The target is a dephospho-CoA kinase/protein folding accessory domain-containing protein from Roseobacteraceae, or possibly one domain of it.

Target sequence: MTFEIDHIGSTAVSEIQAKPVLDIALRSTEDAQIAAALVKLGYVDRGIRSGRLFIRSRDDDVRTHNLHLNHPDDLNCIDQITFRNALRSEPKLRTQFAALKQSLVRSLGDRGRGQYGDGETDFVKSVLQKHS

Starting nanobody, numbered sequentially along the chain: QVQLVETGGGLVQAGGSLRLSCAASGNISSIRAMGWFRQAPGKQRELVAAITKSGYTNYADSVKGRFTISRDNTKGSVYLQMNSLKPEDTAVYYCAAISGFFFADYFDYWGRGTQVTVSS

The predicted pose of the binder on its target:
Amino acid sequence: MTFEIDHIGSTAVSEIQAKPVLDIALRSTEDAQIAAALVKLGYVDRGIRSGRLFIRSRDDDVRTHNLHLNHPDDLNCIDQITFRNALRSEPKLRTQFAALKQSLVRSLGDRGRGQYGDGETDFVKSVLQKHS
Amino acid sequence: QVQLVETGGGLVQAGGSLRLSCAASGNISSIRAMGWFRQAPGKQRELVAAITKSGYTNYADSVKGRFTISRDNTKGSVYLQMNSLKPEDTAVYYCAAISGFFFADYFDYWGRGTQVTVSS
């Protein structure tokens, strides 16, 4: 069973405010075997979202892990890793992204993550265009 | 903002077929995945099928082999071909989409739904 595993999302970048939920990217061509192994490890299969989503929670139903299973050539995972690497290497980008996240929280409150994603799209696109 | 409009629902006899269509408008370049959900009276809304921007698909067990989700790259549309329909497929069918960059665990945009009724 072969795969690549990466820590992604806001918790993967120092100095960025993040909720305490770990985002993991798993890339493999053996997705059925890996899906079965994740369920045996206690992940709950939530099906297709932006990739195939598996979650783990504490015993009080507080989400602790989001695991996103994708094929290695799926651009969603590659883009997440590229964005993480850009923020890790450029303090100016970290500051800009942190400010954007604060602005979105003030204007949207604790609405669903998808609405935060829409508000961040232009910033992310500019970062990805520079680093791809 | 993404807007979703479903068409293609209706009344059909058991064993028949329907094709649902969903047109997306607005910021469609931000869509990462689209799917079809259904809700029968008194039941929770359930995922029927989903497709990612890259074309990977997933289906509920109850519809595998009978339903096919597909995507028109040139129109920003998603379709659900429903074959061998059964009375238990009767529900309001909703088109849904995930937008934005970061992975999400729920669909953020929803259509108004289209009724599918399968008579025995």
């Amino acid at each position: 069973m072969t795969f690549e595993i990466d820590h992604i999302g806001s918790t993967a970048v120092s100095e960025i405010q993040a909720k305490p939920v770990l985002d993991i990217a798993l890339r493999s061509t053996e997705d059925a075997q890996i899906a079965a192994a994740l369920v045996k490890l206690g992940y709950v299969d939530r099906g297709i979202r932006s990739g195939r989503l598996f979650i783990r929670s504490r015993d009080d139903d507080v989400r602790t892990h989001n695991l996103h299973l994708n094929h290695p050539d799926d651009l969603n995972c590659i883009d997440q890793i590229t964005f993480r690497n850009a923020l890790r290497s450029e303090p100016k980008l970290r500051t800009q992204f942190a400010a954007l996240k604060q602005s979105l929280v003030r204007s949207l409150g604790d609405r669903g993550r998808g609405q935060y994603g829409d508000g961040e799209t232009d910033f992310v696109k500019s970062v990805l265009q520079k680093h791809s | 903002q993404v807007q979703l409009v479903e068409t293609g629902g209706g009344l059909v006899q058991a064993g028949g077929s329907l094709r649902l269509s969903c047109a997306a408008s607005g910021n469609i370049s931000s869509i990462r995945a689209m799917g079809w959900f259904r809700q029968a009276p008194g039941k929770q809304r359930e995922l029927v099928a989903a497709i990612t921007k890259s074309g990977y698909t997933n289906y509920a067990d109850s519809v595998k082999g009978r339903f096919t989700i597909s995507r028109d790259n040139t129109k920003g549309s998603v379709y659900l071909q429903m074959n061998s329909l059964k009375p238990e497929d009767t529900a309001v069918y909703y088109c849904a989409a995930i937008s934005g960059f970061f992975f999400a665990d729920y669909f953020d945009y929803w259509g108004r739904g289209t009724q599918v009724t399968v008579s025995s």

All structures and outcomes here are computed predictions, not measurements, and real binding may differ.

The first variant carries the replacement A33Y in CDR1, where the binder's alanine only grazes target R49. Predicted binding is weaker, so the starting design remains the template, the best design so far on which each variant is built. The model cannot place this variant reliably, though one possibility is that the site has no room for a tyrosine ring.

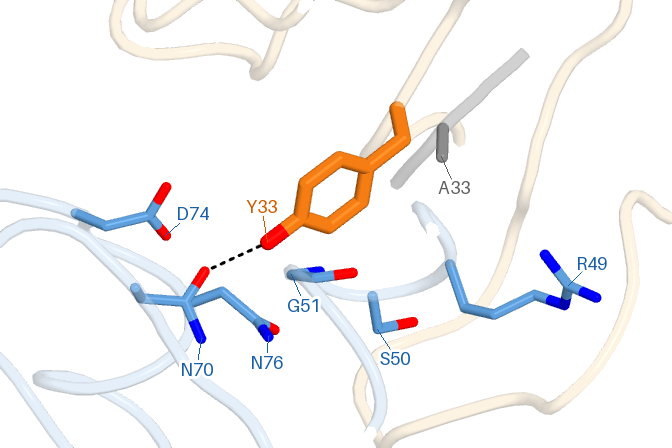
Binder A33Y near target R49, S50 and N76, with the old side chain in gray, the new one in orange and target residues in blue. Only one of the repeated predictions is pictured each time, with dashes for its possible hydrogen bonds; the text goes by what most predictions agree on, which may be fewer bonds.

F101L changes a CDR3 phenylalanine that rests against the target's helical residues D79, Q80, F83 and V124 and makes a backbone hydrogen bond to Q80. The replacement is predicted to be harmful. No dependable pose emerges, but since leucine is also hydrophobic, the patch probably needs the broad, flat face of a ring.

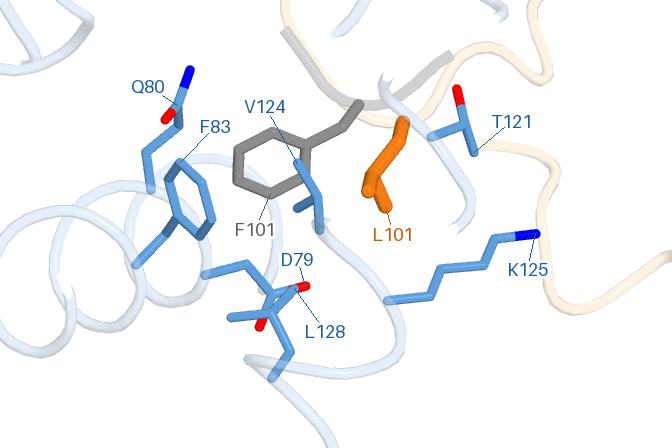
Binder F101L with target D79, Q80, F83 and V124.

Next door, F102A removes a ring that lies against target F83, F97 and E120. Predicted affinity decreases. The binder's placement is again uncertain, and a likely explanation is that a methyl group cannot cover the aromatic surface that phenylalanine reaches.

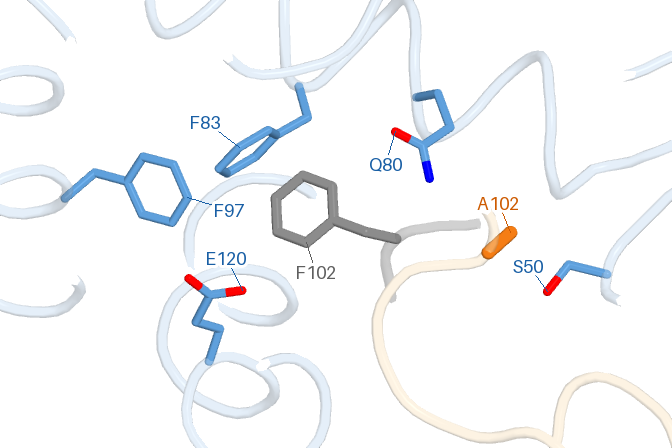
Binder F102A, laid onto the template's pose, with target F83, F97 and E120.

S30D puts a negative charge in CDR1, where the serine makes only glancing contact with target D118. It is predicted to be harmless but brings no clear gain, and the template stays. The aspartate forms a salt bridge with target K125, while binder D108 loses contact with target G114. The two changes may cancel, or the bridge may be worth little in competition with water.

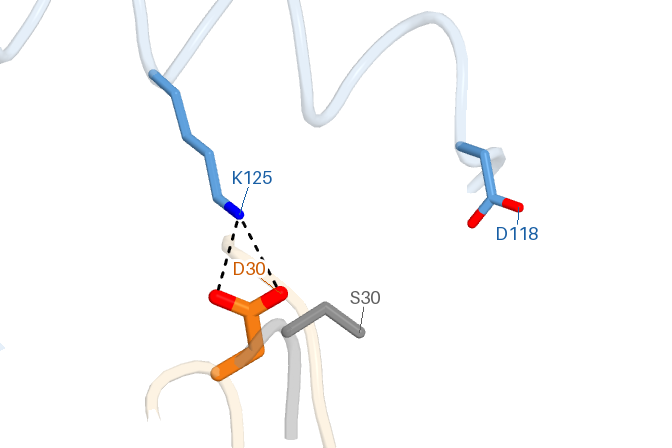
Binder S30D with target D118 and K125.

The next variant combines R32K in CDR1 with S54R in CDR2. Binder R32 lightly brushes target S50, N76 and D79, and binder S54 just reaches target D74. Predicted affinity is about unchanged, and neither replacement is kept. The lysine settles against target N76, and the new arginine only skims target H71 and D74. Binder A104 gains a backbone hydrogen bond to target S50, and binder Y106 meets target R113. Both replaced residues are loosely engaged in this template, so there may be little to lose.

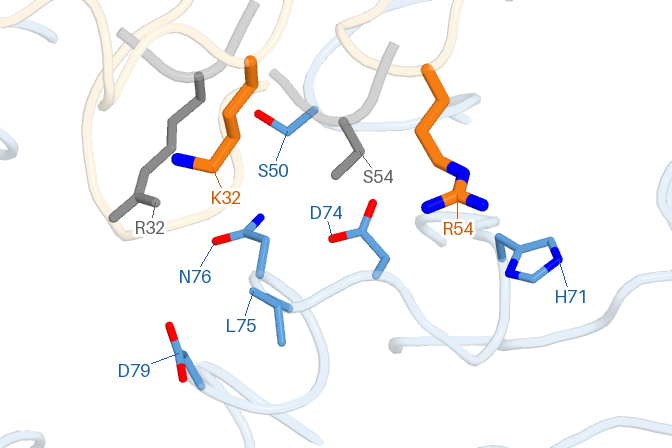
Binder R32K and S54R with target S50, H71, D74, N76 and D79.

F107Y adds a hydroxyl to a CDR3 ring that leans on target R49. This variant is predicted to bind more tightly and becomes the template. The tyrosine keeps the contact with R49 and adds a hydrogen bond to the backbone of target I48, while binder D105 gains salt bridges with target R46 and R49. The hydroxyl plausibly fastens CDR3 to this target loop without giving up any of the ring's packing.

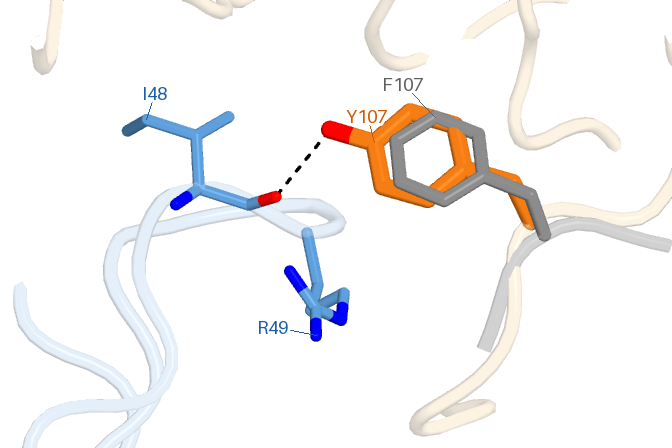
Binder F107Y with target I48 and R49.

Y56R and F103R together exchange aromatic side chains for arginine. In the template, binder Y56 in CDR2 hydrogen-bonds to target D31 and lies against D31, I48 and H71, while binder F103 in CDR3 contacts target H68. The variant is less likely to bind, by the model, and is set aside. Binder R56 forms a salt bridge with target D31 and still touches H71, but no longer I48. Binder R103 leaves target H68 for a hydrogen bond to the backbone of target R113, and binder A104 picks up target L53 and N66. The new polar contacts may not repay the lost ring packing, although the cost cannot be assigned to either replacement.

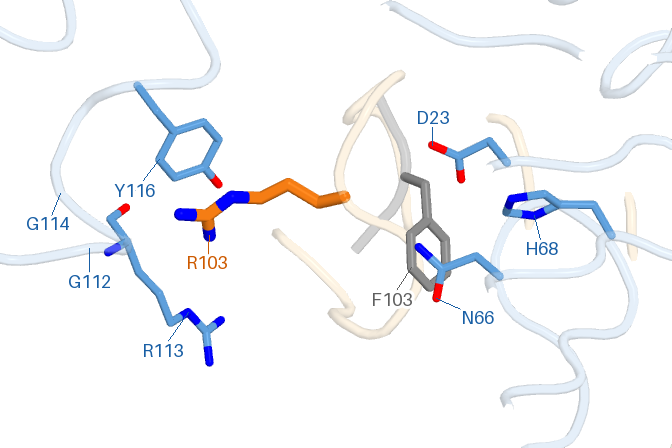
Binder F103R with target D23, H68 and R113.

Another pairing is Y56F with A104S. The first removes the hydroxyl from the tyrosine that hydrogen-bonds to target D31, and the second adds one to a CDR3 alanine that scarcely meets target R49. Predicted affinity increases, and both replacements join Y107 in the template. Binder F56 nestles against target D31, L69, N70 and H71, and binder S54 gains contact with H71, whereas binder S104 only grazes target R49 and R113. There are losses too: binder F102 parts from target F83, and binder D105 loses its bridge to target R49 and its contact with L53. A better seat for the ring at position 56 could explain the gain, but the serine may contribute as well.

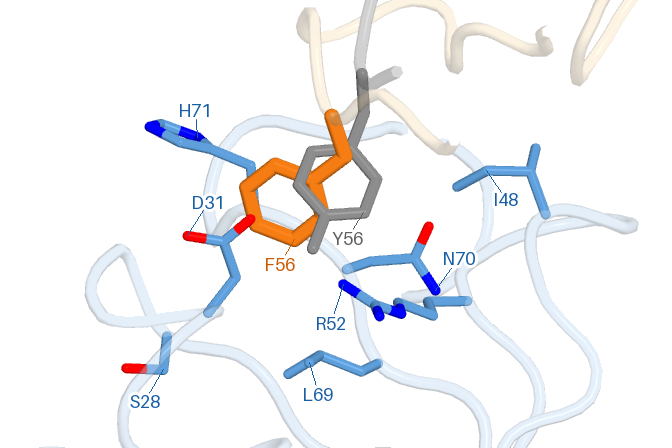
Binder Y56F with target D31, L69, N70 and H71.

S54R now comes alone, in a template where binder S54 fits against target H71 and D74 and hydrogen-bonds to D74. Predicted binding is much weaker. The arginine touches both residues but lacks the hydrogen bond. The salt bridges from binder R32 to target D79 and from binder D105 to target R46 disappear, and binder F103 leaves target D23, although it and binder S104 gain contacts with target S50. The same arginine is tolerated alongside R32K in the starting design, where the serine is hardly engaged, which suggests that its cost depends on the interactions it displaces.

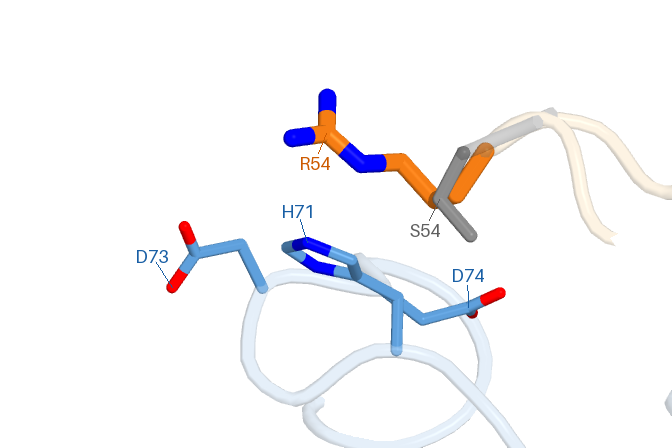
Binder S54R with target H71, D73 and D74.

D105S replaces a CDR3 aspartate that forms salt bridges with target R46 and R63 and a backbone hydrogen bond to target R49. Predicted affinity decreases sharply. The serine makes only faint contact with target R49 and S50. Binder F101 also loses its hydrogen bond to target Q80 and its contact with F83, while binder F102 moves from target F97 to Q80 and F83. A negative charge among these arginines seems to anchor CDR3 and help position its rings.

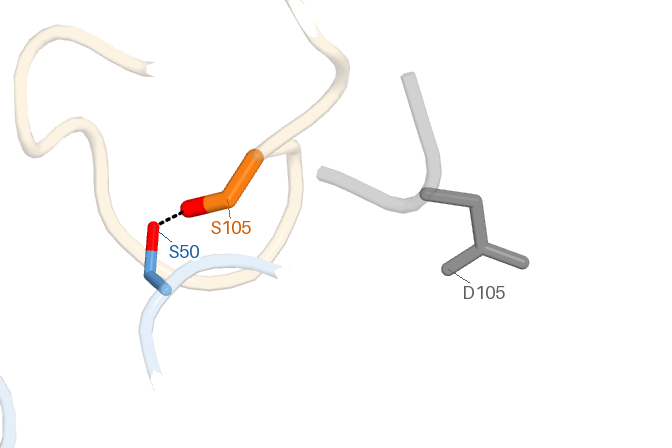
Binder D105S near target S50, with the old binder laid onto the new pose.

In CDR2, N58I makes a hydrophobic residue of an asparagine that sits against target I48. It is predicted to be very harmful. The isoleucine still touches I48 and also reaches target G47, so the contacts do not explain the result.

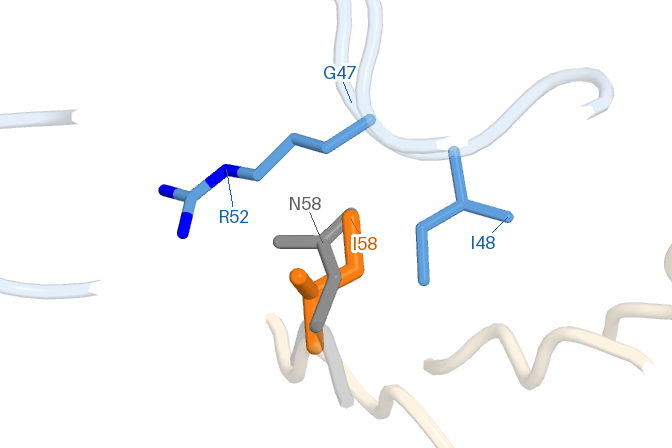
Binder N58I with target G47, I48 and R52.

R32S shortens a CDR1 arginine that, in this template, lies along target N76, hydrogen-bonds to it and forms a salt bridge with target D79. The variant is predicted to bind more weakly. The serine merely brushes target S50. Binder S54 loses target H71 and binder F103 loses target D23, though binder F102 regains target F83. Length and positive charge probably matter here, consistent with the earlier tolerance of lysine in a paired replacement.

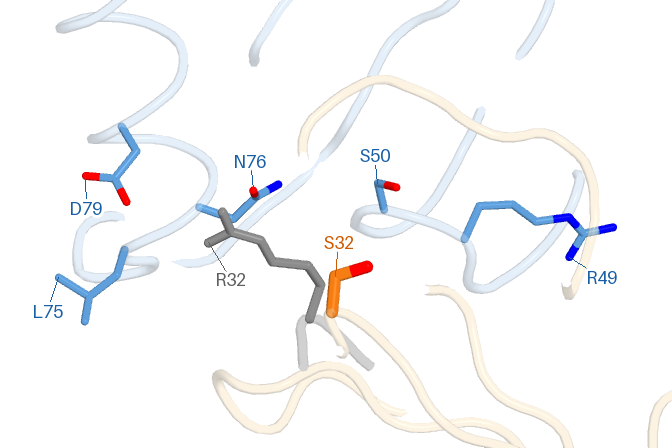
Binder R32S with target S50, N76 and D79.

F56Y comes next, together with Y106G. Binder F56 contacts target D31, L69, N70 and H71, whereas binder Y106 in CDR3 has no lasting contact with the target. The pair is predicted to be harmful, and the template is unchanged. The restored tyrosine hydrogen-bonds to target D31 and touches I48 and R52 instead of L69 and N70. Binder S54 loses target H71, and the glycine hardly reaches target R49. This fits a preference for phenylalanine at position 56, but glycine could also loosen CDR3, and the two effects cannot be separated.

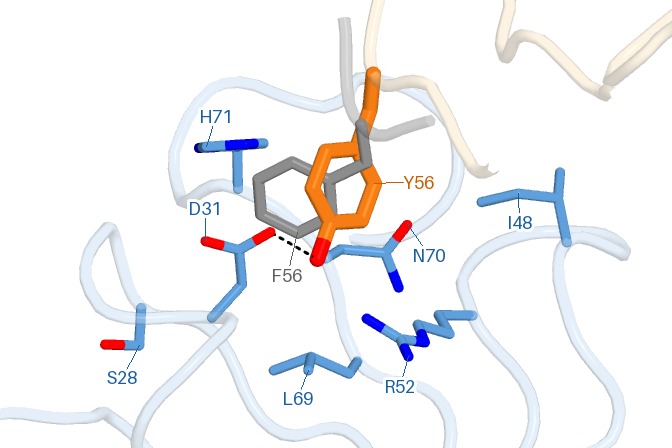
Binder F56Y with target D31, I48, R52 and H71.

A50V and Y107F both alter residues beside target I48. Binder A50 in CDR2 rests on it, while binder Y107 hydrogen-bonds to its backbone and leans on target R49. By the model, this variant is far less likely to bind. The valine keeps contact with I48, but the phenylalanine only skims I48 and R49, and the binder shifts on the target. Binder I98, F102 and F103 gain contacts, while binder S54 no longer packs against target H71 and D74, and binder F56 leaves target D31. The earlier benefit of F107Y suggests that the missing hydroxyl is part of the cost, and valine's extra bulk may add to it.

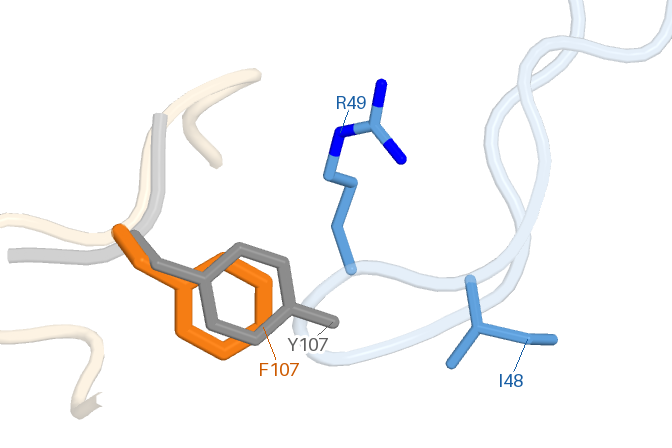
Binder Y107F with target I48 and R49.

K53S trims a CDR2 lysine that has only marginal contact with target D74. The replacement is predicted to be helpful and enters the template. The serine hydrogen-bonds to D74, although binder D105 loses its salt bridge with target R46. Lysine might look like the natural partner for an aspartate, but a short hydroxyl at the proper distance probably serves better than a charge on a long, flexible arm.

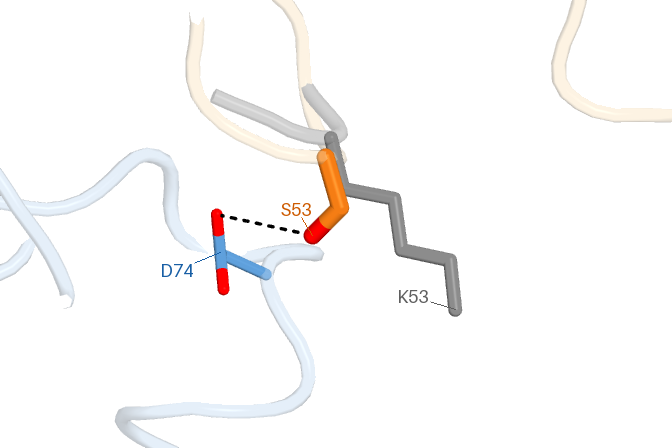
Binder K53S with target D74.

This last template is the best design overall, carrying K53S, Y56F, A104S and F107Y. Its predicted binding is much stronger than that of the starting nanobody, though the model is only moderately confident of the interface.

Final sequence: QVQLVETGGGLVQAGGSLRLSCAASGNISSIRAMGWFRQAPGKQRELVAAITSSGFTNYADSVKGRFTISRDNTKGSVYLQMNSLKPEDTAVYYCAAISGFFFSDYYDYWGRGTQVTVSS

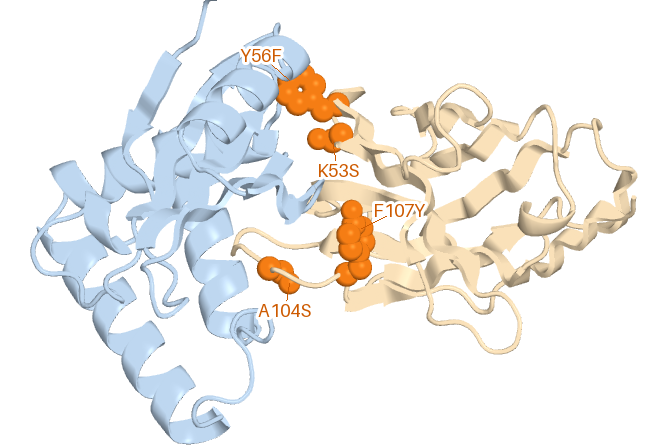
The whole final complex, with the target in pale blue, the binder in pale orange and the side chains that differ from the start as orange spheres.

Against this target, the predictions favor a CDR3 that combines aromatic packing with polar anchors. Binder F101 and F102 cover the helical surface around target F83, F97 and V124, and binder F103 lies by target H68. Binder position 105 calls for an acidic side chain facing target R63, and position 107 for a tyrosine that reaches the backbone of target I48. In CDR2, the predictions favor small hydrogen-bonding side chains at 53 and 54, facing target D74. They also lean toward phenylalanine at 56, though the evidence for it, as for serine at 104, comes only from paired replacements. In CDR1, they favor a long, positive side chain at 32, near target N76 and D79.

The predictions argue against shrinking the binder's rings at 101 and 102, removing the charge at 32 or 105, or introducing tyrosine at 33 or isoleucine at 58. They also disfavor putting arginine at 54 once the serine there hydrogen-bonds to target D74.